The target is a bacterial iron-only hydrogenase system regulator.

Target sequence: MDLRIAIVGIIVEDIKVSDKVNEVLHEYSQYIEGRMGLPKVDENVNVISIVMKAPQDEISAMTGKIGMIENVNCKAVYSRA

Starting binder: MRFLMDESSLTEEQKEAYLRFREAFLEAAKEKGIYEPLKDNLILVLRGNVLVVYISRKVDSKVGGKAMSIIEEKIAEVKGAGVIQILVEVPNQ

Predicted complex (target, then binder):
């Protein structure tokens, strides 16, 4: 099984859902190589940037869980290799 | 739980804002009932305008998530002072 590298961008547009987002991120912490957060880049907007190294299924599972949260936009950019 | 700073990289305004952040975080963590599981599992370091966060992976996901959310909320309260603009988490603990 091959590990993929991905950059995952997360825009949280309702601080009430931050606990849900951060719970998922902690659940997947073994796959997270690094994380940068900019809280309150605008009123009620937090930005999180993540580098993952994980099997494709795990990256898809995490992004899927986060993407289902109301008022959260989550997109992954994968390495070509 | 440790709150550290690289004082040579900080203005007096940033140092004061960090101490207020520390107080607000500790109060919120106790109120939310997550202080004890974090006591030996959380290290925060302020260097320049960056807060570096170390939370042990062995912390329960709900506790770890709440900790990050409180950090985000309380750091945002001091962001206007130019103290902390980037939150960095290093998950390998």
């Amino acid at each position: 099984m091959d590990l993929r590298i991905a950059i995952v961008g997360i825009i949280v547009e309702d601080i009430k859902v931050s606990d849900k987002v951060n719970e998922v991120l902690h659940e997947y912490s073994q796959y997270i190589e690094g994380r940068m957060g900019l809280p309150k880049v605008d009123e009620n907007v937090n930005v999180i940037s993540i580098v993952m190294k994980a099997p494709q299924d795990e990256i898809s599972a995490m992004t899927g869980k986060i993407g289902m949260i109301e008022n959260v936009n989550c997109k992954a950019v994968y390495s070509r290799a | 739980m440790r709150f550290l700073m690289d004082e040579s990289s900080l203005t007096e305004e940033q140092k004061e804002a960090y101490l207020r952040f520390r107080e607000a975080f500790l109060e919120a963590a106790k109120e939310k009932g997550i202080y004890e599981p974090l006591k030996d599992n959380l290290i925060l370091v302020l260097r320049g305008n960056v807060l570096v966060v170390y939370i042990s992976r062995k912390v329960d996901s709900k506790v770890g998530g709440k900790a990050m959310s409180i950090i985000e909320e309380k750091i945002a309260e001091v962001k206007g002072a130019g103290v902390i603009q980037i939150l960095v988490e290093v998950p390998n603990q």

Every structure and every effect on binding here is a computed prediction, not a measurement.

Does Y54K/S61P/L87A in the binder help, hurt or do neither? It is predicted to help, and this design becomes the incumbent. In binder helix 3, S61 rests on target H26, and proline reaches target E27 too, perhaps making a snugger fit. Strand positions 54 and 87 make little or no contact, but the mutations arrive together and share the credit.

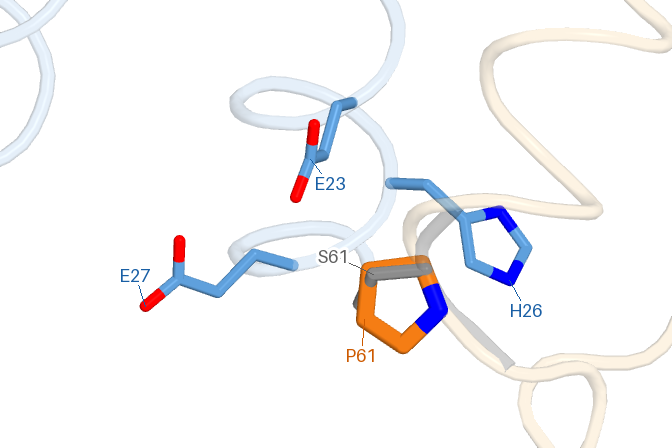
S61P beside target E23, H26 and E27, with the old side chain gray, the new one orange and target residues blue. In every panel, a dashed line is a polar contact in that particular model; some don't hold up in repeat predictions, and the text doesn't count them.

How does P61Y alter the interaction? The predicted interaction is greatly diminished. Tyrosine keeps target H26 and E27 and adds E23, so touching more is not enough. A bulky ring may suit this spot less well than compact, rigid proline.

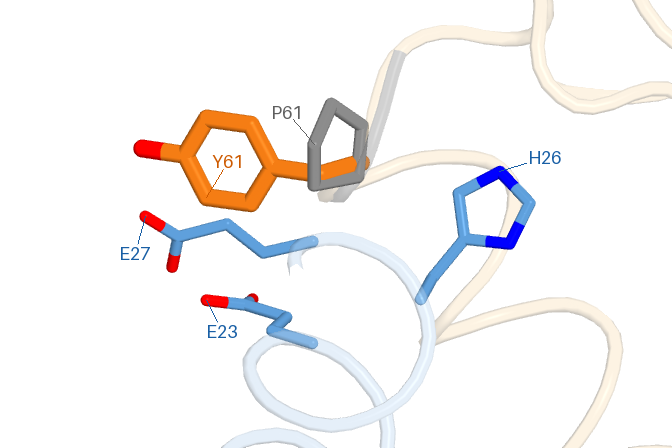
P61Y with target E23, H26 and E27.

Would S56T/V59A/I86K improve or spoil binding? It is expected to spoil it badly. Loop residues T56 and A59 make backbone hydrogen bonds to target H26. In binder strand 4, however, K86 leaves target G37 and P39 for M36 and L38. Backbone pairing with the target strand slips by one residue, a plausible cause.

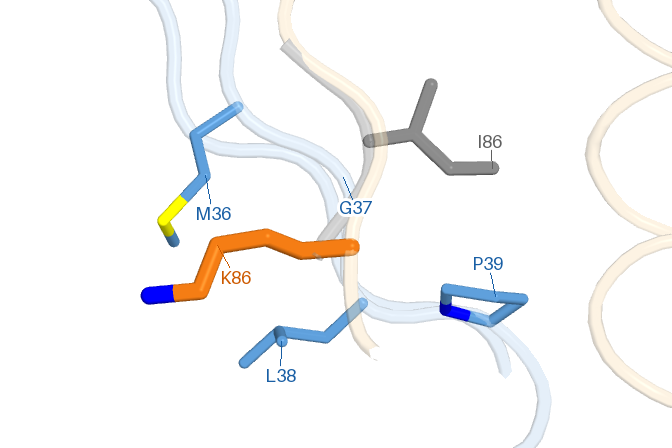
I86K with target M36, G37, L38 and P39.

How does K62F/E72L/V88I look for binding? Very poor: the model cannot place the binder reliably. In the incumbent, K62 lies against target E23, V88 pairs with target R35, and E72 in helix 3 hydrogen-bonds to target N22 and forms a salt bridge with R35. Leucine can make neither of those bonds, which may contribute.

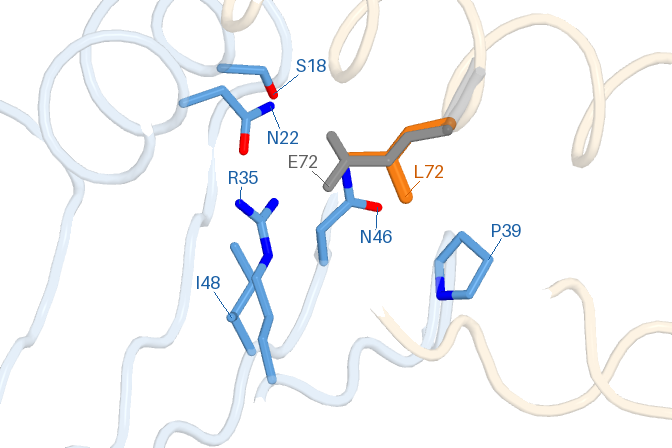
E72L, laid onto the earlier pose, near target N22, R35 and P39.

Is V59H/M68K/S69G a help, a harm or neutral? A large predicted harm, with no dependable binding position. In helix 3, glycine removes the hydroxyl with which S69 bonds around target S18, D19 and N22. Lysine puts a charge where M68 packs against N22, and histidine enlarges the loop by target H26. Any could be responsible.

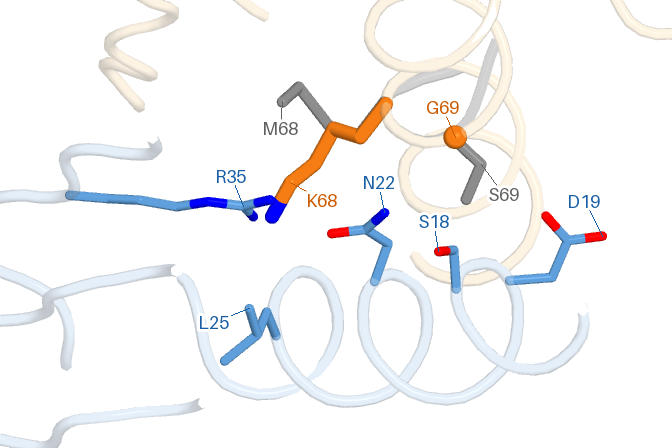
S69G and M68K, laid onto the earlier pose, near target S18, D19, N22 and R35.

What does R57Q/P61Y/E72W do to the interaction? It sharply diminishes it in the prediction, leaving the pose uncertain. The step replaces a loop arginine lying on target S29 and Q30 and again removes the acid facing target R35. P61Y is costly alone, so the other mutations cannot be judged.

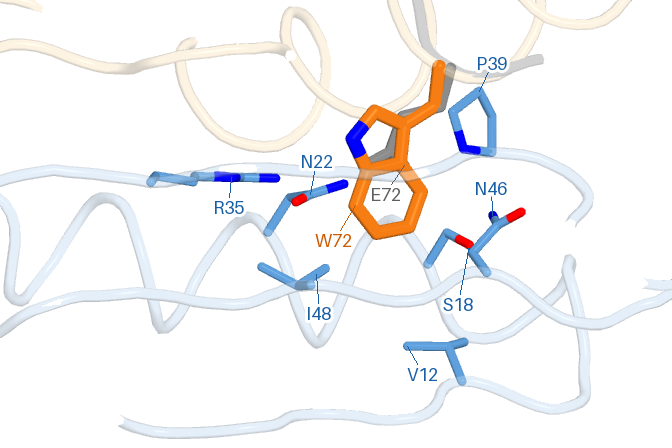
E72W among target N22, R35, P39 and I48.

Does R57N tend to improve binding or spoil it? It seems to do neither in the model, and the incumbent stays. The shorter asparagine only grazes target H26, S29 and Q30, while binder I75 picks up target P39. Arginine's packing here appears dispensable.

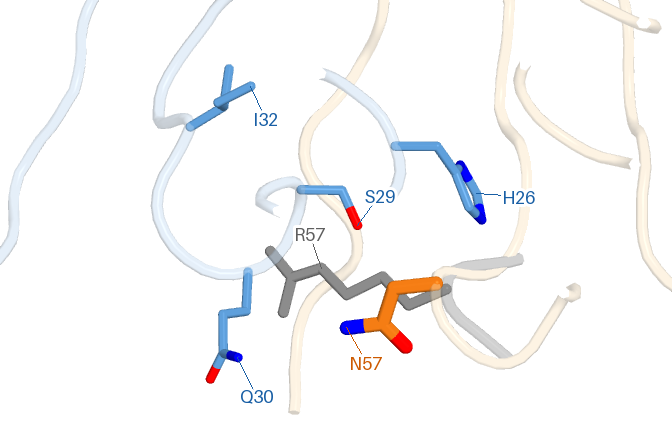
R57N with target H26, S29 and Q30.

What is the outlook for P61H/S69N/I86L? Poor, as predicted binding deteriorates greatly. L86 preserves the pairing with target G37, but H61 loses target H26, and N69 touches target S18 and D19 without serine's hydrogen bonds. Binder K66 also loses its salt bridge to D19. The weaker hold of helix 3 is the likely trouble.

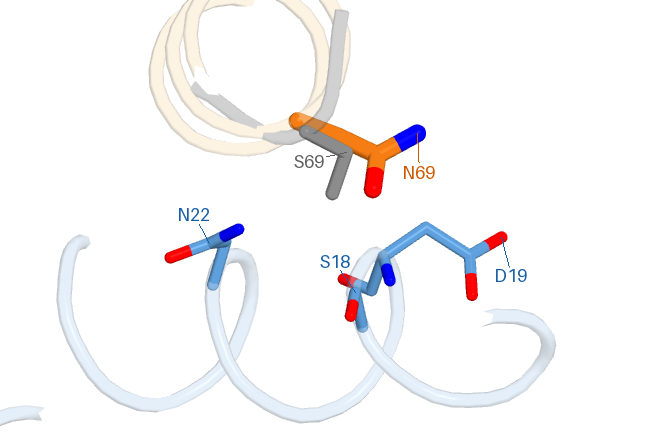
S69N with target S18, D19 and N22.

Would you rate V88K helpful, harmful or neutral? Neutral, by prediction, and it is not kept. Lysine gains a salt bridge to target E33 but gives up valine's backbone pairing with target R35. The strand slides, so binder I84 replaces I86 opposite target G37. Gains and losses may cancel.

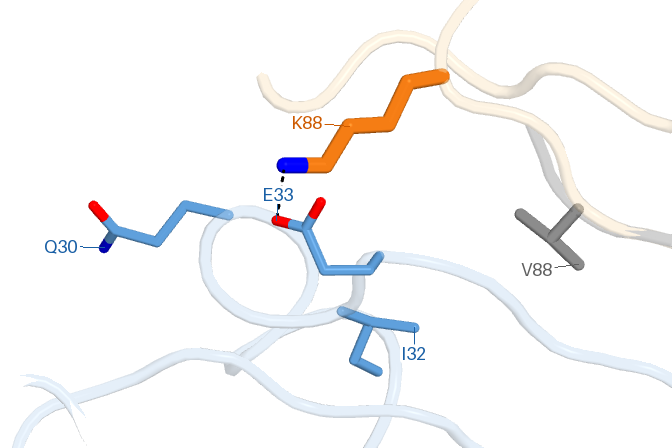
V88K near target Q30, I32 and E33, with the old binder laid onto the new pose.

How does Q85R change the interaction? It leaves the modelled interaction about the same and is set aside. This strand 4 residue already rests on target M36, and arginine extends to L38. Neither hydrophobic neighbour offers its charge a partner.

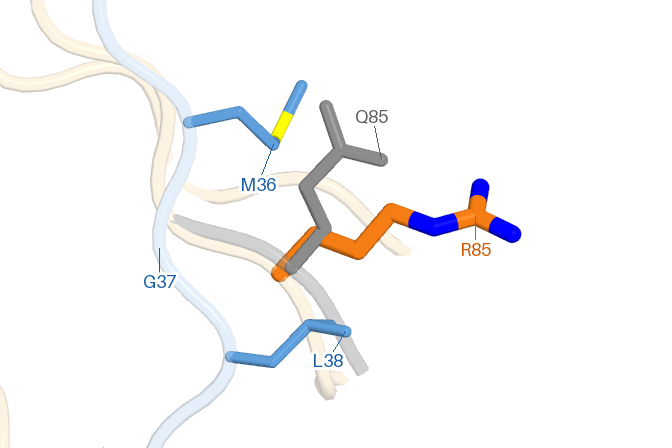
Q85R with target M36, G37 and L38.

Is I86Y likely to improve or spoil binding? It is predicted to improve it, giving a new incumbent. Tyrosine retains the backbone bond to target G37 and the packing on P39, spreads across R35, M36 and G37, and hydrogen-bonds to R35. A flat ring with a polar tip seems well suited to the space left by the target's glycine. Binder R57 also gains a bond to the backbone of target S29.

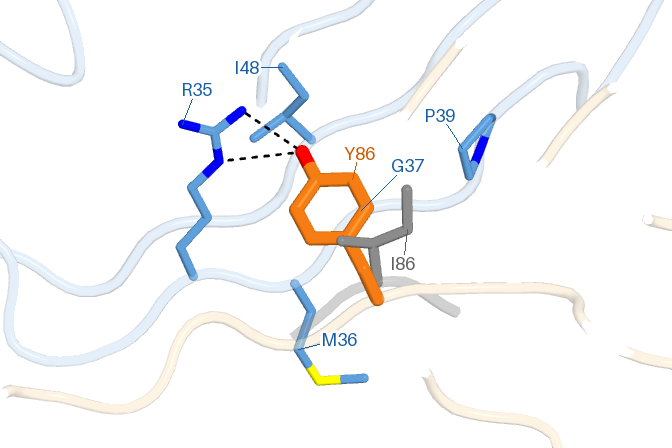
I86Y with target R35, M36, G37 and P39.

How does binding look with L19R/S69T/P91I? Unremarkable: the prediction hardly moves, and the incumbent stands. Binder positions 19 (helix 1) and 91 (a loop) have no lasting target contact. T69 preserves the hydrogen bonds to target S18, D19 and N22. Binder V90 gains target S29, while R57 loses its bond there and K66 lets go of D19.

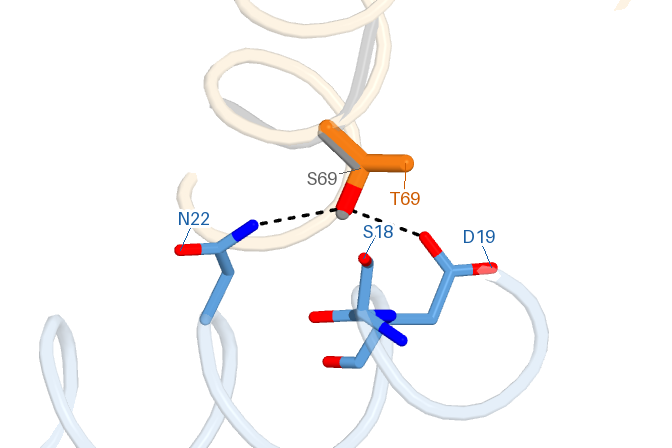
S69T with target S18, D19 and N22.

Does S69T alone help, hurt or do neither? Neither, according to the model, so serine stays. Threonine makes the same hydrogen bonds and adds packing on target S18, while binder K66 loses packing on D19. Beside the glycine and asparagine designs, this suggests that a small hydroxyl side chain is what matters.

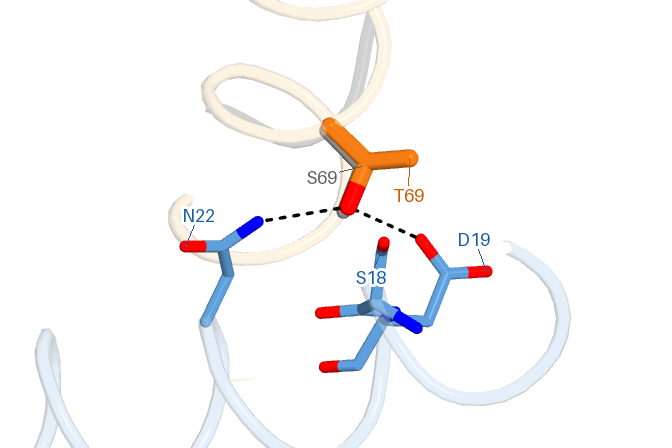
S69T alone, beside target S18, D19 and N22.

What becomes of the interaction with D60Y/K79E/Y86F? It is predicted to weaken greatly, and no trustworthy pose emerges. Phenylalanine lacks the hydroxyl that bonds to target R35. Glutamate cannot donate the hydrogen bonds that loop residue K79 gives to the backbone of target P39 and K40. Tyrosine adds bulk where D60 brushes target H26. The effects cannot be separated.

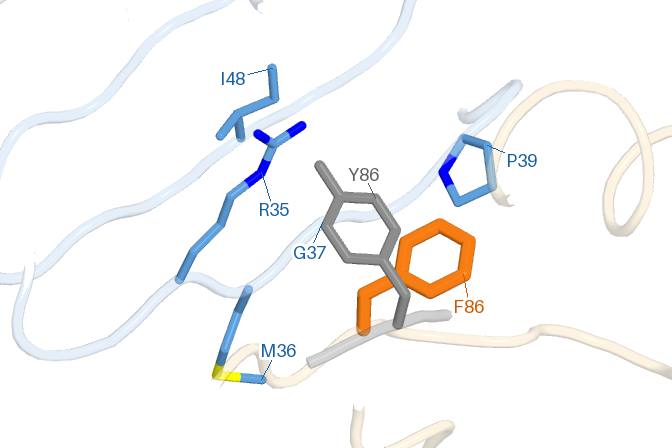
Y86F with target R35, M36, G37 and P39.

Should G65Q/I84L/V90Y improve binding or spoil it? The prediction is that it spoils it severely. In helix 3, Q65 gains a hydrogen bond to target D19 and packs on N22 and E23, yet binder K66 loses D19 and S69 loses its bond to target S18. Glutamine may crowd a closely fitting helix. In the loops, Y90 trades target E33 for S29 and I32, and L84 remains marginal.

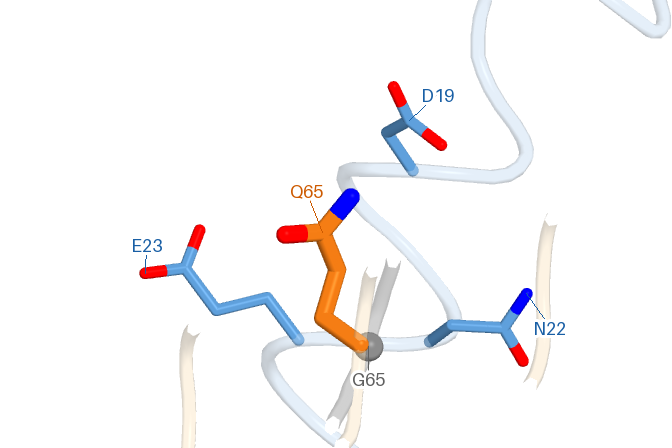
G65Q with target D19, N22 and E23.

What are the prospects for R57L/E72I/I75D? Very poor, with no settled pose predicted. Leucine cannot make the R57 bond to target S29, and aspartate puts a charge where I75 packs on target P39. Isoleucine removes the E72 bonds to target N22 and R35. Every replacement of E72 accompanies a lost pose, though none is tested alone.

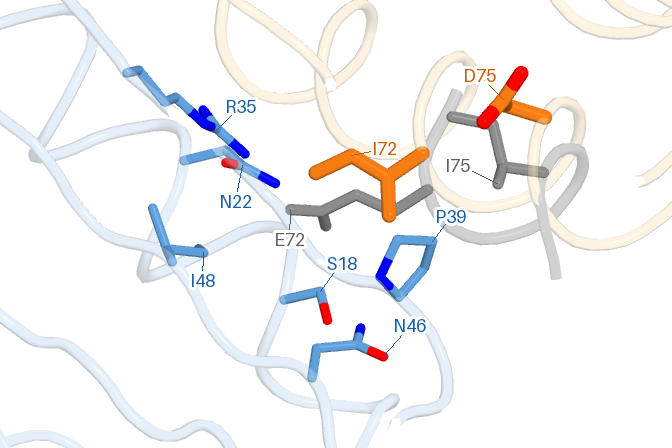
E72I and I75D near target N22, R35 and P39.

Does V45K/L46A/I84D help, hurt or leave things level? It helps predicted binding, and this design becomes the incumbent. Binder positions 45 and 46, in strand 2, make no steady contact, and loop residue D84 only skims target G37, L38 and P39. Binder K79 exchanges a hydrogen bond to target K40 for packing. These contacts do not explain the gain.

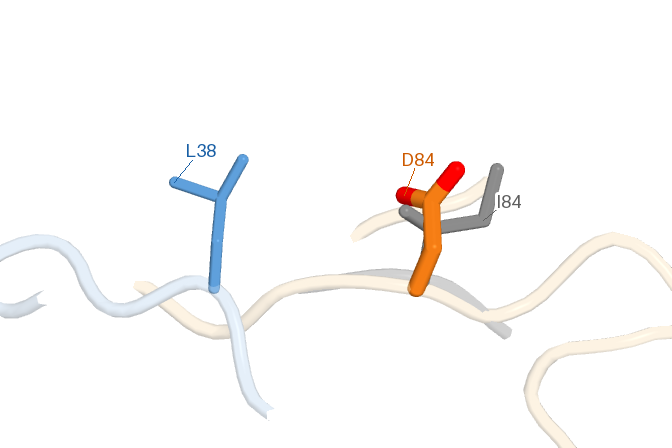
I84D beside target L38.

The best design overall carries Y54K/S61P/L87A, I86Y and V45K/L46A/I84D. It has a confidently modelled interface and is predicted to bind far better than the start.

Final binder: MRFLMDESSLTEEQKEAYLRFREAFLEAAKEKGIYEPLKDNLILKARGNVLVVKISRKVDPKVGGKAMSIIEEKIAEVKGAGVDQYAVEVPNQ

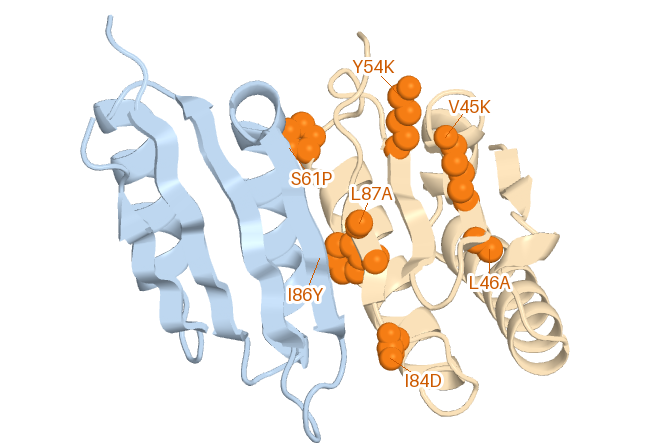
The final complex, with the target pale blue, the binder pale orange and side chains that differ from the start as orange spheres.

The predictions favor a binder that holds both the target's helix and its strand. Against the helix, they favor compact proline at binder 61 on target H26 and E27, a tiny residue at 65, lysine at 66 for target D19, and serine or threonine at 69 for target S18, D19 and N22. Glutamate at binder 72 links target N22 and R35.

Along the strand, they favor backbone pairing from binder 86 and 88 to target G37 and R35, with tyrosine at 86 the best-supported single gain. Hydrophobic I75 and the amine of K79 in the binder meet target P39. Binder 57, 85 and 88 tolerate some change.

The predictions argue against tyrosine at 61 and, less certainly because the mutations come in groups, against bulk at 65, charge at 75, or losing the polar groups at 69, 72, 79 and 86. Extra contacts seem to offer little when they displace existing ones.